# Editing a minibinder against a radical SAM protein

The target is a radical SAM protein from Campylobacterales, possibly a single domain of it.

Target sequence: MDIIFGPVQSRRFGESLGIDLSPKTKQCNYDCLYCELKGKKAQDSMQEILEVEEILEAIKKGLKQFKNIQSLTITANGEPTLYPYLYELMLRLEDIKGGVQTLLLTNGSLLWDLSVSRACLLFDKVKFSLDAISPEVFKKIDRPTKNISLEQILQGIYQFSADFSGELYAEILFVKNINDNLDEIKKMARFLAPMRLKRLDISSIDRPPAYKVFPIPQEQLEIFARIFRDFKIP

The binding site consists mostly of loops and strands, drawn largely from the two ends of this sequence. The binder is an 82-residue minibinder.

Starting design: MPYLKLIAVINEFRFDESSYDVDEVLKKFMEFYEEHKGKGKDLVLDMELDYSGMSEEEWLEVMDKFRDVLEEARKFFRIKYF

Backbone model:
């Protein structure tokens, strides 16, 4: 059961069985200030890689053991799109999942890479994060590896939004005095506005963060929500 | 008023409490944890805190209490979040 976890009645996606593509160690290309996992230096690639067969076997066992699963949530202790065999996994998963929906939670940083985006296109639902448009704000909040280009990330997210036929969700997590200025928020809204998003979720820190950072006030979140709605973002 | 919704799962055992009394939710969670520690490998959490009306100090106190609980739980579980 190291690979699967739950199920849990998710407040957003129903009865969900989790799939952890990195069960032994955190493997992420970001080191976000707000991360609910312990901080760890960002890395460009997974060093510990599960066999696709192990993951499929775990999913089969989970679906036999738990009835009424509505969602298979693909995630990682870190960033799931670092998993190099995600495309093969998703192709073969079709044969065993039946009518269960697949959800990817991703930081969106690798959607510019065609080998990654073709795998992500196979999901029923994708939720990506977007915390900044400005390089300085991005580096401060998400603390990516140095080989990452924000311009490339943004182009990849935009192209994916045009190609994806499933339900696309975005989320933004606001951190006090980091990404909470109006100019940055308007830039994020302008970037997201042409996309066919099912929903944008905005929030701040409501779980213990990896580093000493603070949430923005609830009334400030409400102000920001109105700005996104003014750009017609659902 | 602060409001905590906490779902926790250890194998087939489930905890699901929501309340404006954040300390009572945490107390009930600790009882659940003590009863079921060792009955699984993962502690799966789905946590939502409405921090409306909290000062930063109050928010930090809640975060620190929860972090302390998690540090103890890591002796027995891997922590998984939804």
């Amino acid at each position: 059961m190291d690979i699967i976890f739950g199920p849990v009645q998710s407040r957003r996606f129903g009865e969900s069985l989790g799939i952890d593509l990195s069960p032994k160690t955190k493997q992420c290309n970001y080191d976000c200030l707000y991360c609910e996992l312990k901080g760890k230096k960002a890395q460009d690639s997974m060093q510990e890689i599960l066999e696709v067969e192990e993951i499929l076997e775990a999913i089969k066992k989970g679906l036999k053991q738990f009835k009424n699963i509505q969602s298979l949530t693909i995630t990682a202790n870190g960033e799931p799109t670092l998993y190099p065999y995600l495309y093969e996994l998703m192709l073969r998963l079709e044969d065993i999942k039946g009518g269960v929906q697949t959800l990817l939670l991703t930081n969106g940083s690798l959607l510019w890479d065609l080998s990654v985006s073709r795998a992500c296109l196979l999901f029923d639902k994708v939720k990506f994060s977007l915390d900044a448009i400005s390089p300085e704000v991005f580096k401060k909040i998400d603390r990516p590896t140095k080989n990452i280009s924000l311009e490339q990330i943004l182009q990849g997210i935009y192209q994916f939004s045009a190609d994806f036929s499933g339900e696309l969700y975005a989320e933004i997590l606001f951190v006090k005095n980091i990404n909470d200025n109006l100019d940055e928020i308007k830039k994020m809204a302008r970037f997201l506005a042409p996309m066919r998003l099912k929903r944008l979720d905005i929030s701040s820190i409501d779980r213990p963060p990896a580093y000493k950072v603070f949430p923005i006030p609830q009334e400030q979140l409400e102000i920001f929500a109105r700005i996104f709605r003014d750009f017609k973002i659902p | 008023m602060p409001y905590l919704k906490l779902i926790a799962v250890i194998n087939e055992f489930r905890f699901d409490e929501s309340s404006y009394d954040v300390d009572e939710v945490l107390k009930k969670f600790m009882e659940f944890y003590e009863e079921h520690k060792g009955k699984g490998k993962d502690l799966v959490l789905d946590m939502e805190l409405d921090y409306s009306g909290m000062s930063e100090e109050e928010w930090l106190e809640v975060m620190d209490k929860f972090r302390d609980v998690l540090e103890e739980a890591r002796k027995f579980f891997r922590i998984k979040y939804f």

All structures and outcomes here come from computation, not from laboratory measurement. Each round makes one edit to the running best, which at first is the starting design.

## Round 1: phenylalanine 82 to serine

What happens with serine at the binder's C-terminus?

Prediction: The edit impairs predicted binding. Phe82 nestles against the target's Phe5, Val8, Ser16, Leu17 and Gly18, and its backbone hydrogen-bonds to target Arg207. Small, polar serine keeps only the Val8 contact, probably leaving a hydrophobic patch uncovered.

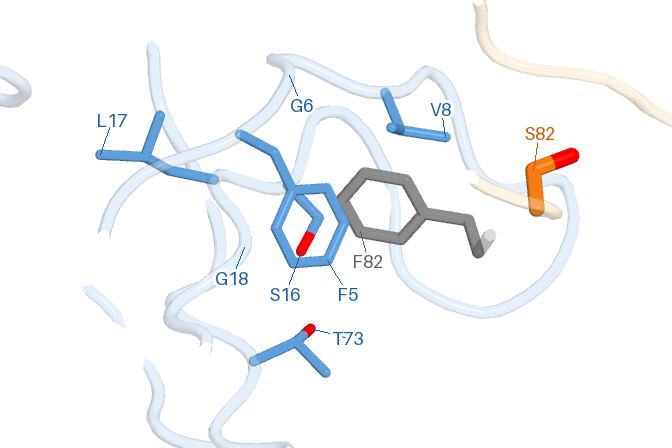
Phenylalanine 82 (gray) to serine (orange), with target residues including Phe5, Val8 and Leu17 in blue. These views use one predicted model apiece and draw its polar contacts as dashes; the description keeps to bonds found in a majority of the models.

## Round 2: leucine 49 to tyrosine

How does tyrosine fare in the binder's third strand?

Prediction: It scores far below the running best. Leu49 only grazes target Asp206, whereas tyrosine presses against it. Binder Asp46 and Met47 lose polar links to target Arg207, and binder Trp59 loses its hydrogen bond to target Ile205. The bulky ring may push this target loop out of alignment.

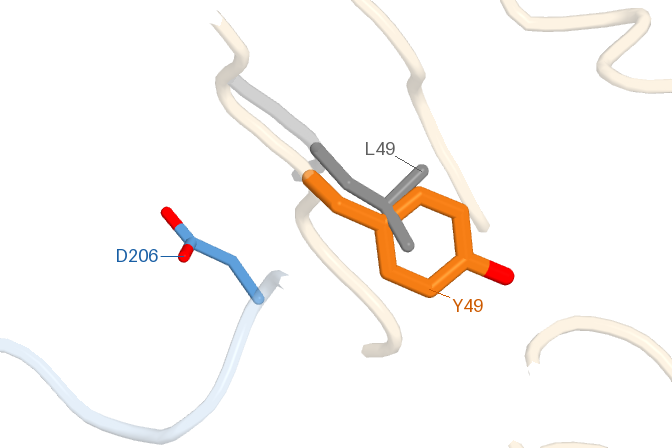
Leucine 49 to tyrosine, beside target Asp206.

## Round 3: leucine 49 to isoleucine

What does isoleucine do at the same position?

Prediction: This variant underperforms in silico. Isoleucine also leans on target Asp206, and the same links to target Arg207 disappear, despite new contacts along the binder's second helix. Since isoleucine matches leucine in size, shape seems to matter too.

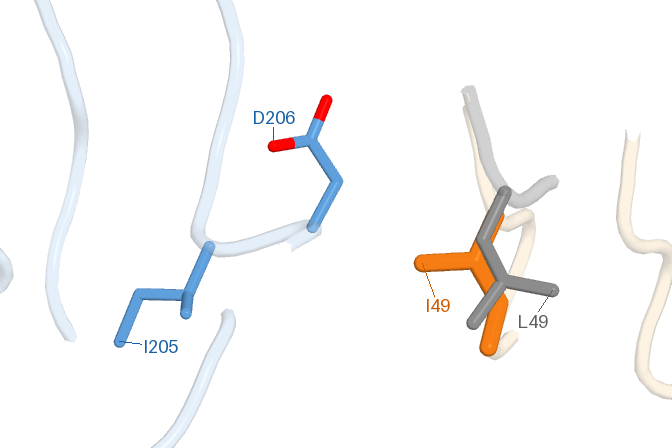
Leucine 49 to isoleucine, with target Ile205 and Asp206.

## Round 4: phenylalanine 82 to leucine

How does leucine compare with the binder's terminal aromatic residue?

Prediction: Predicted affinity decreases. Leucine still reaches target Phe5 and Val8, but gives up target Ser16, Leu17 and Gly18 and the hydrogen bond to Arg207. Together with serine, this suggests that the patch needs a broad ring as well as hydrophobicity.

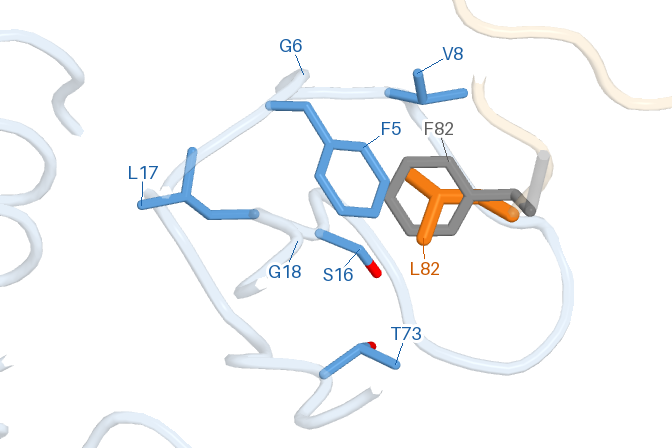
Phenylalanine 82 to leucine, near target Phe5, Val8, Ser16, Leu17 and Gly18.

## Round 5: tyrosine 51 to asparagine

What follows from placing asparagine in the loop after the binder's third strand?

Prediction: The variant outperforms the starting design in silico and becomes the running best. Tyr51 lies against target Pro215, Ile216 and Pro217 and hydrogen-bonds to the Ile216 backbone. Asparagine retains that bond and the Pro217 contact, and adds a bond to the backbone of target Gln218. A compact amide appears to suit these exposed backbone groups. Elsewhere, binder Lys80 gains a hydrogen bond and binder Arg78 loses one.

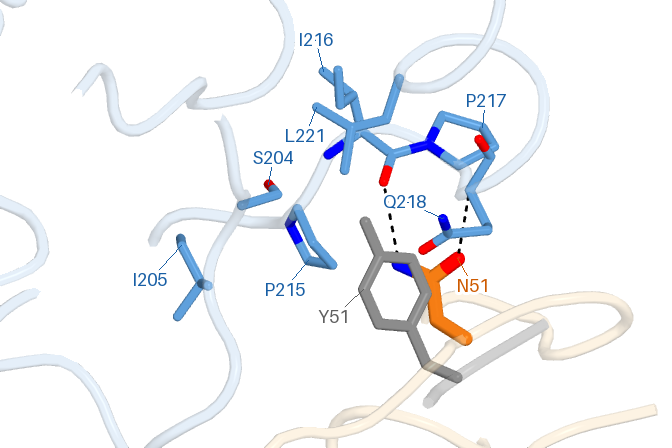
Tyrosine 51 to asparagine, alongside target Pro215, Ile216, Pro217 and Gln218.

## Round 6: methionine 47 to isoleucine

How does the binder's third strand respond to isoleucine here?

Prediction: The design scores about level with the running best, so Met47 stays. Either side chain rests against target Arg207. A new salt bridge between binder Lys41 and target Asp2 brings no evident advantage.

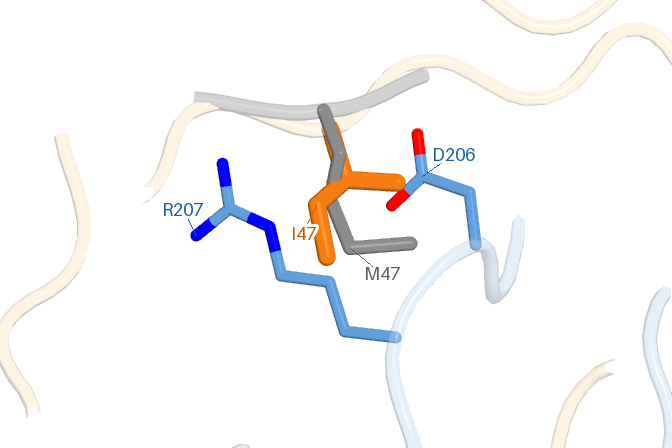
Methionine 47 to isoleucine, with target Asp206 and Arg207.

## Round 7: aspartate 46 to glutamine

What is the effect of removing this charge from the binder's third strand?

Prediction: Predicted affinity hardly moves, and Asp46 remains. Its salt bridges to target Arg11 and Arg207 give way to a glutamine contact with target Val8. Charged groups pay a cost for shedding water, which may explain why these bridges seem replaceable.

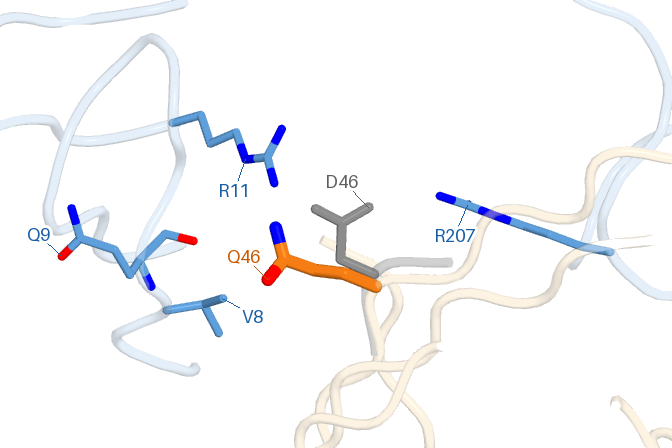
Aspartate 46 to glutamine, near target Val8, Arg11 and Arg207.

## Round 8: aspartate 42 to glutamine

What does the same exchange do earlier in that strand?

Prediction: Predicted affinity increases, and Gln42 joins Asn51 in the running best. Asp42 merely brushes target Ile4 and Phe5. Glutamine settles against target Asp2 and Phe5 and hydrogen-bonds to the Ile4 backbone, while binder Ile7, Arg14 and Val44 gain contacts nearby. Binder Arg78 and Lys80 lose hydrogen bonds. Longer reach, an amide donor and removal of a negative charge near target Asp2 could all contribute to the gain.

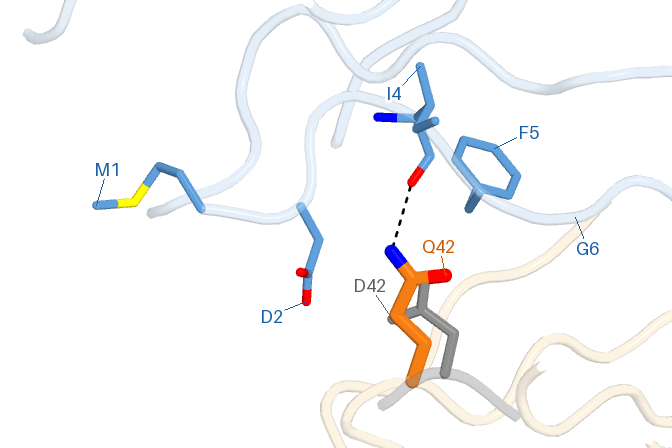
Aspartate 42 to glutamine, beside target Asp2, Ile4 and Phe5.

## Round 9: aspartate 50 to asparagine

How does a neutral amide fare at the end of the binder's third strand?

Prediction: The edit is computed to be neutral and is set aside. Both residues contact target Gln218, so the charge seems unimportant here.

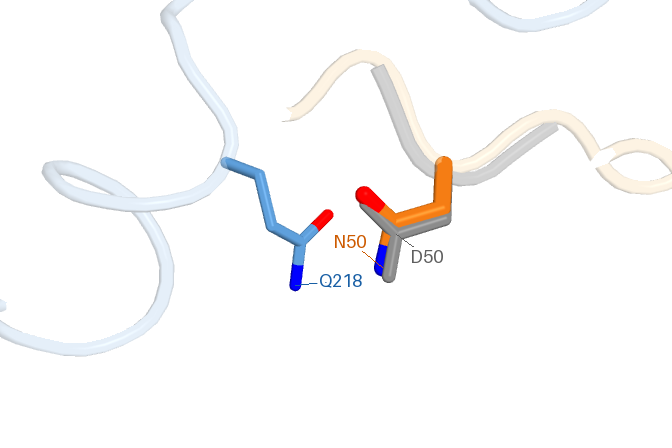
Aspartate 50 to asparagine, next to target Gln218.

## Round 10: serine 52 to alanine

What happens when this binder loop residue loses its hydroxyl?

Prediction: Modelled binding is essentially unchanged, and Ser52 stays. Serine skims target Gln218, while alanine sits more firmly against it without apparent benefit.

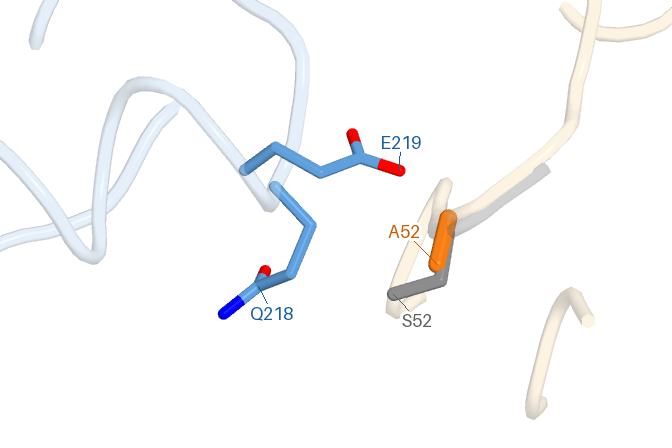
Serine 52 to alanine, with target Gln218 and Glu219.

## Round 11: phenylalanine 66 to asparagine

What does asparagine do in the binder's second helix?

Prediction: The edit is computed to be strongly unfavorable. Both residues touch target Pro208, so that contact alone does not explain the drop. Binder Ile7, Arg14 and Met47 lose interactions elsewhere, suggesting that the ring may support the binder's fold or its seating on the target.

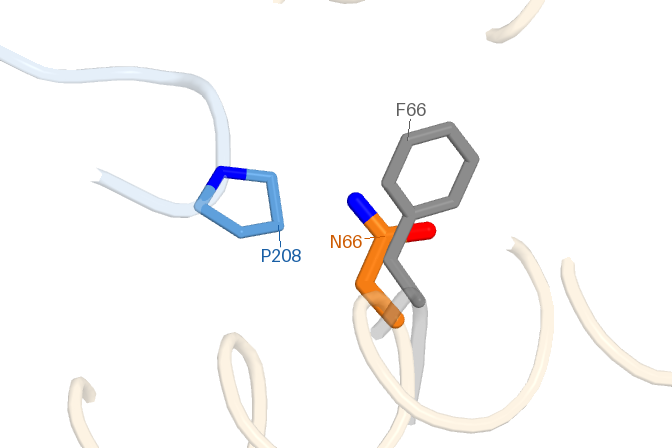
Phenylalanine 66 to asparagine, beside target Pro208.

## Round 12: arginine 14 to glutamine

How does glutamine compare with arginine in the binder's second strand?

Prediction: The two score about alike, and Arg14 is retained. Its hydrogen bond to the backbone of target Pro7 disappears, and glutamine finds no lasting partner on the target. A new salt bridge from binder Glu48 to target Arg12 may compensate.

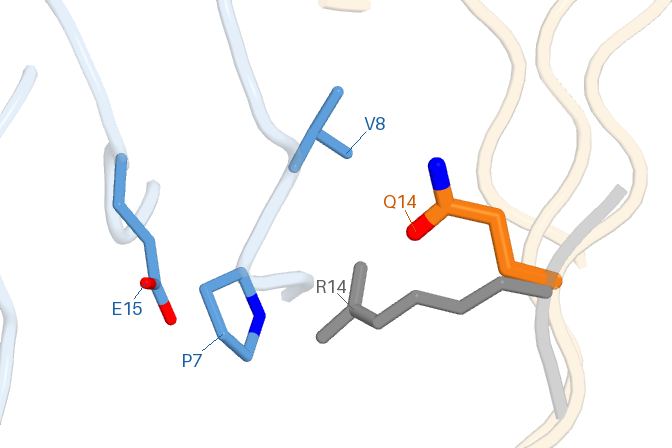
Arginine 14 to glutamine, near target Pro7, Val8 and Glu15.

## Round 13: valine 9 to leucine

What comes of a longer side chain in the binder's first strand?

Prediction: Predicted affinity holds steady, so Val9 stays. Valine lies at the fringe of target Pro7 and Val8, whereas leucine meets target Gly6. Binder Ile7 and Arg14 lose contacts, but binder Lys5 no longer sits near the like-charged target Arg11. These changes may cancel.

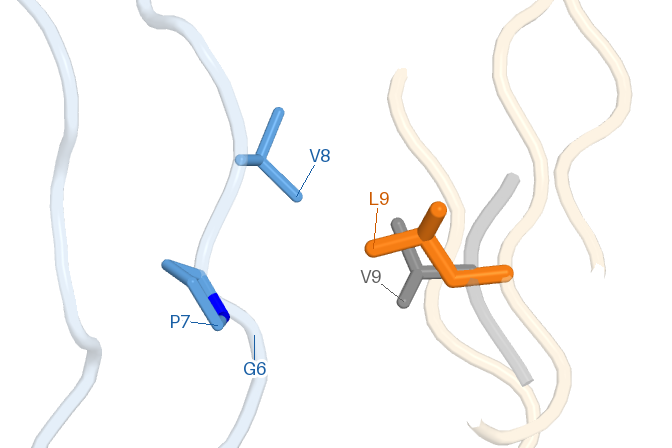
Valine 9 to leucine, with target Gly6, Pro7 and Val8.

## Round 14: glutamate 48 to aspartate

What does shortening this acid in the binder's third strand do?

Prediction: It makes little difference in silico and is not carried forward. Glu48 has only marginal contact with target Arg12 and Asp206. Aspartate forms a salt bridge with target Arg11 but also approaches the negative Asp206, so repulsion plausibly offsets attraction.

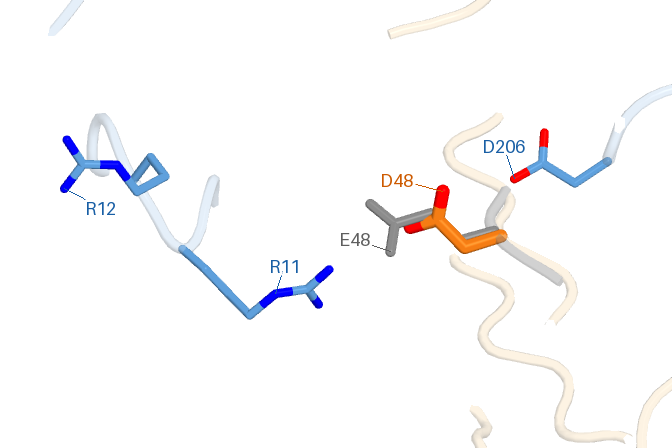
Glutamate 48 to aspartate, among target Arg11, Arg12 and Asp206.

## Round 15: tryptophan 59 to phenylalanine

How does a smaller aromatic ring fare in the binder's second helix?

Prediction: It scores below the running best. Trp59 contacts target Ile205, Pro209, Phe214 and Pro215 and donates a hydrogen bond to the Ile205 backbone. Phenylalanine lacks the indole NH and loses both that bond and the Pro209 contact, which probably accounts for the decline.

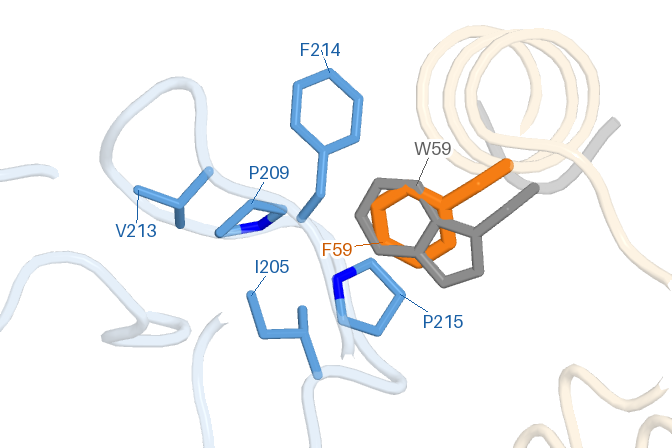
Tryptophan 59 to phenylalanine, with target Ile205, Pro209, Phe214 and Pro215.

## Round 16: methionine 47 to leucine

What does leucine do at this position in the binder's third strand?

Prediction: Computed binding stays about the same, and Met47 remains. Leucine preserves both the contact with target Arg207 and the hydrogen bond to it, which comes from the binder's backbone.

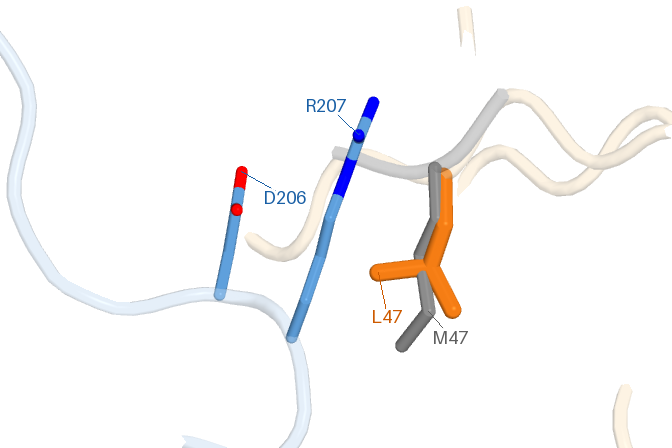
Methionine 47 to leucine, beside target Asp206 and Arg207.

## The design with glutamine 42 and asparagine 51

The best design overall carries tyrosine 51 to asparagine and aspartate 42 to glutamine. It scores above the starting design, and its interface is predicted with confidence.

Final design: MPYLKLIAVINEFRFDESSYDVDEVLKKFMEFYEEHKGKGKQLVLDMELDNSGMSEEEWLEVMDKFRDVLEEARKFFRIKYF

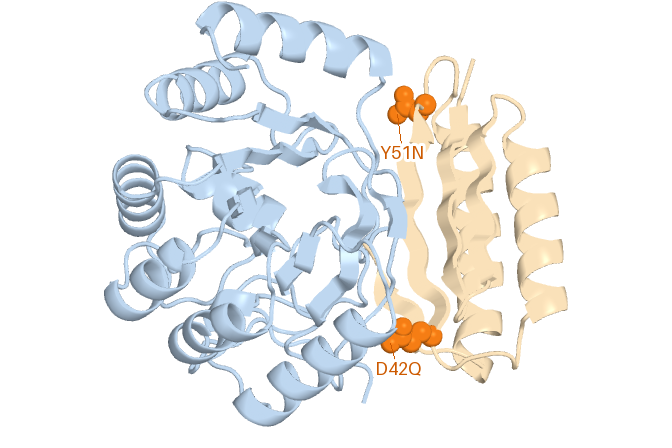
The final complex, with the target pale blue, the binder pale orange and the side chains of binder Gln42 and Asn51 as orange spheres.

## What this target wants from a binder

The predictions favor aromatic anchors: binder Phe82 on the patch around target Phe5 and Val8, Trp59 against the target's proline-rich loop with a hydrogen bond to Ile205, and Phe66 beside target Pro208. They also favor neutral amides that reach the target's backbone, with binder Gln42 bonding to Ile4 and binder Asn51 to Ile216 and Gln218.

Binder positions 9, 14, 46, 47, 48, 50 and 52 tolerate the replacements tried, and adding a salt bridge brings no reliable predicted gain. The predictions argue against shrinking the aromatic anchors, above all with asparagine at position 66. They also disfavor replacing binder Leu49 with tyrosine or isoleucine, both of which cost the third strand its polar links to target Arg207.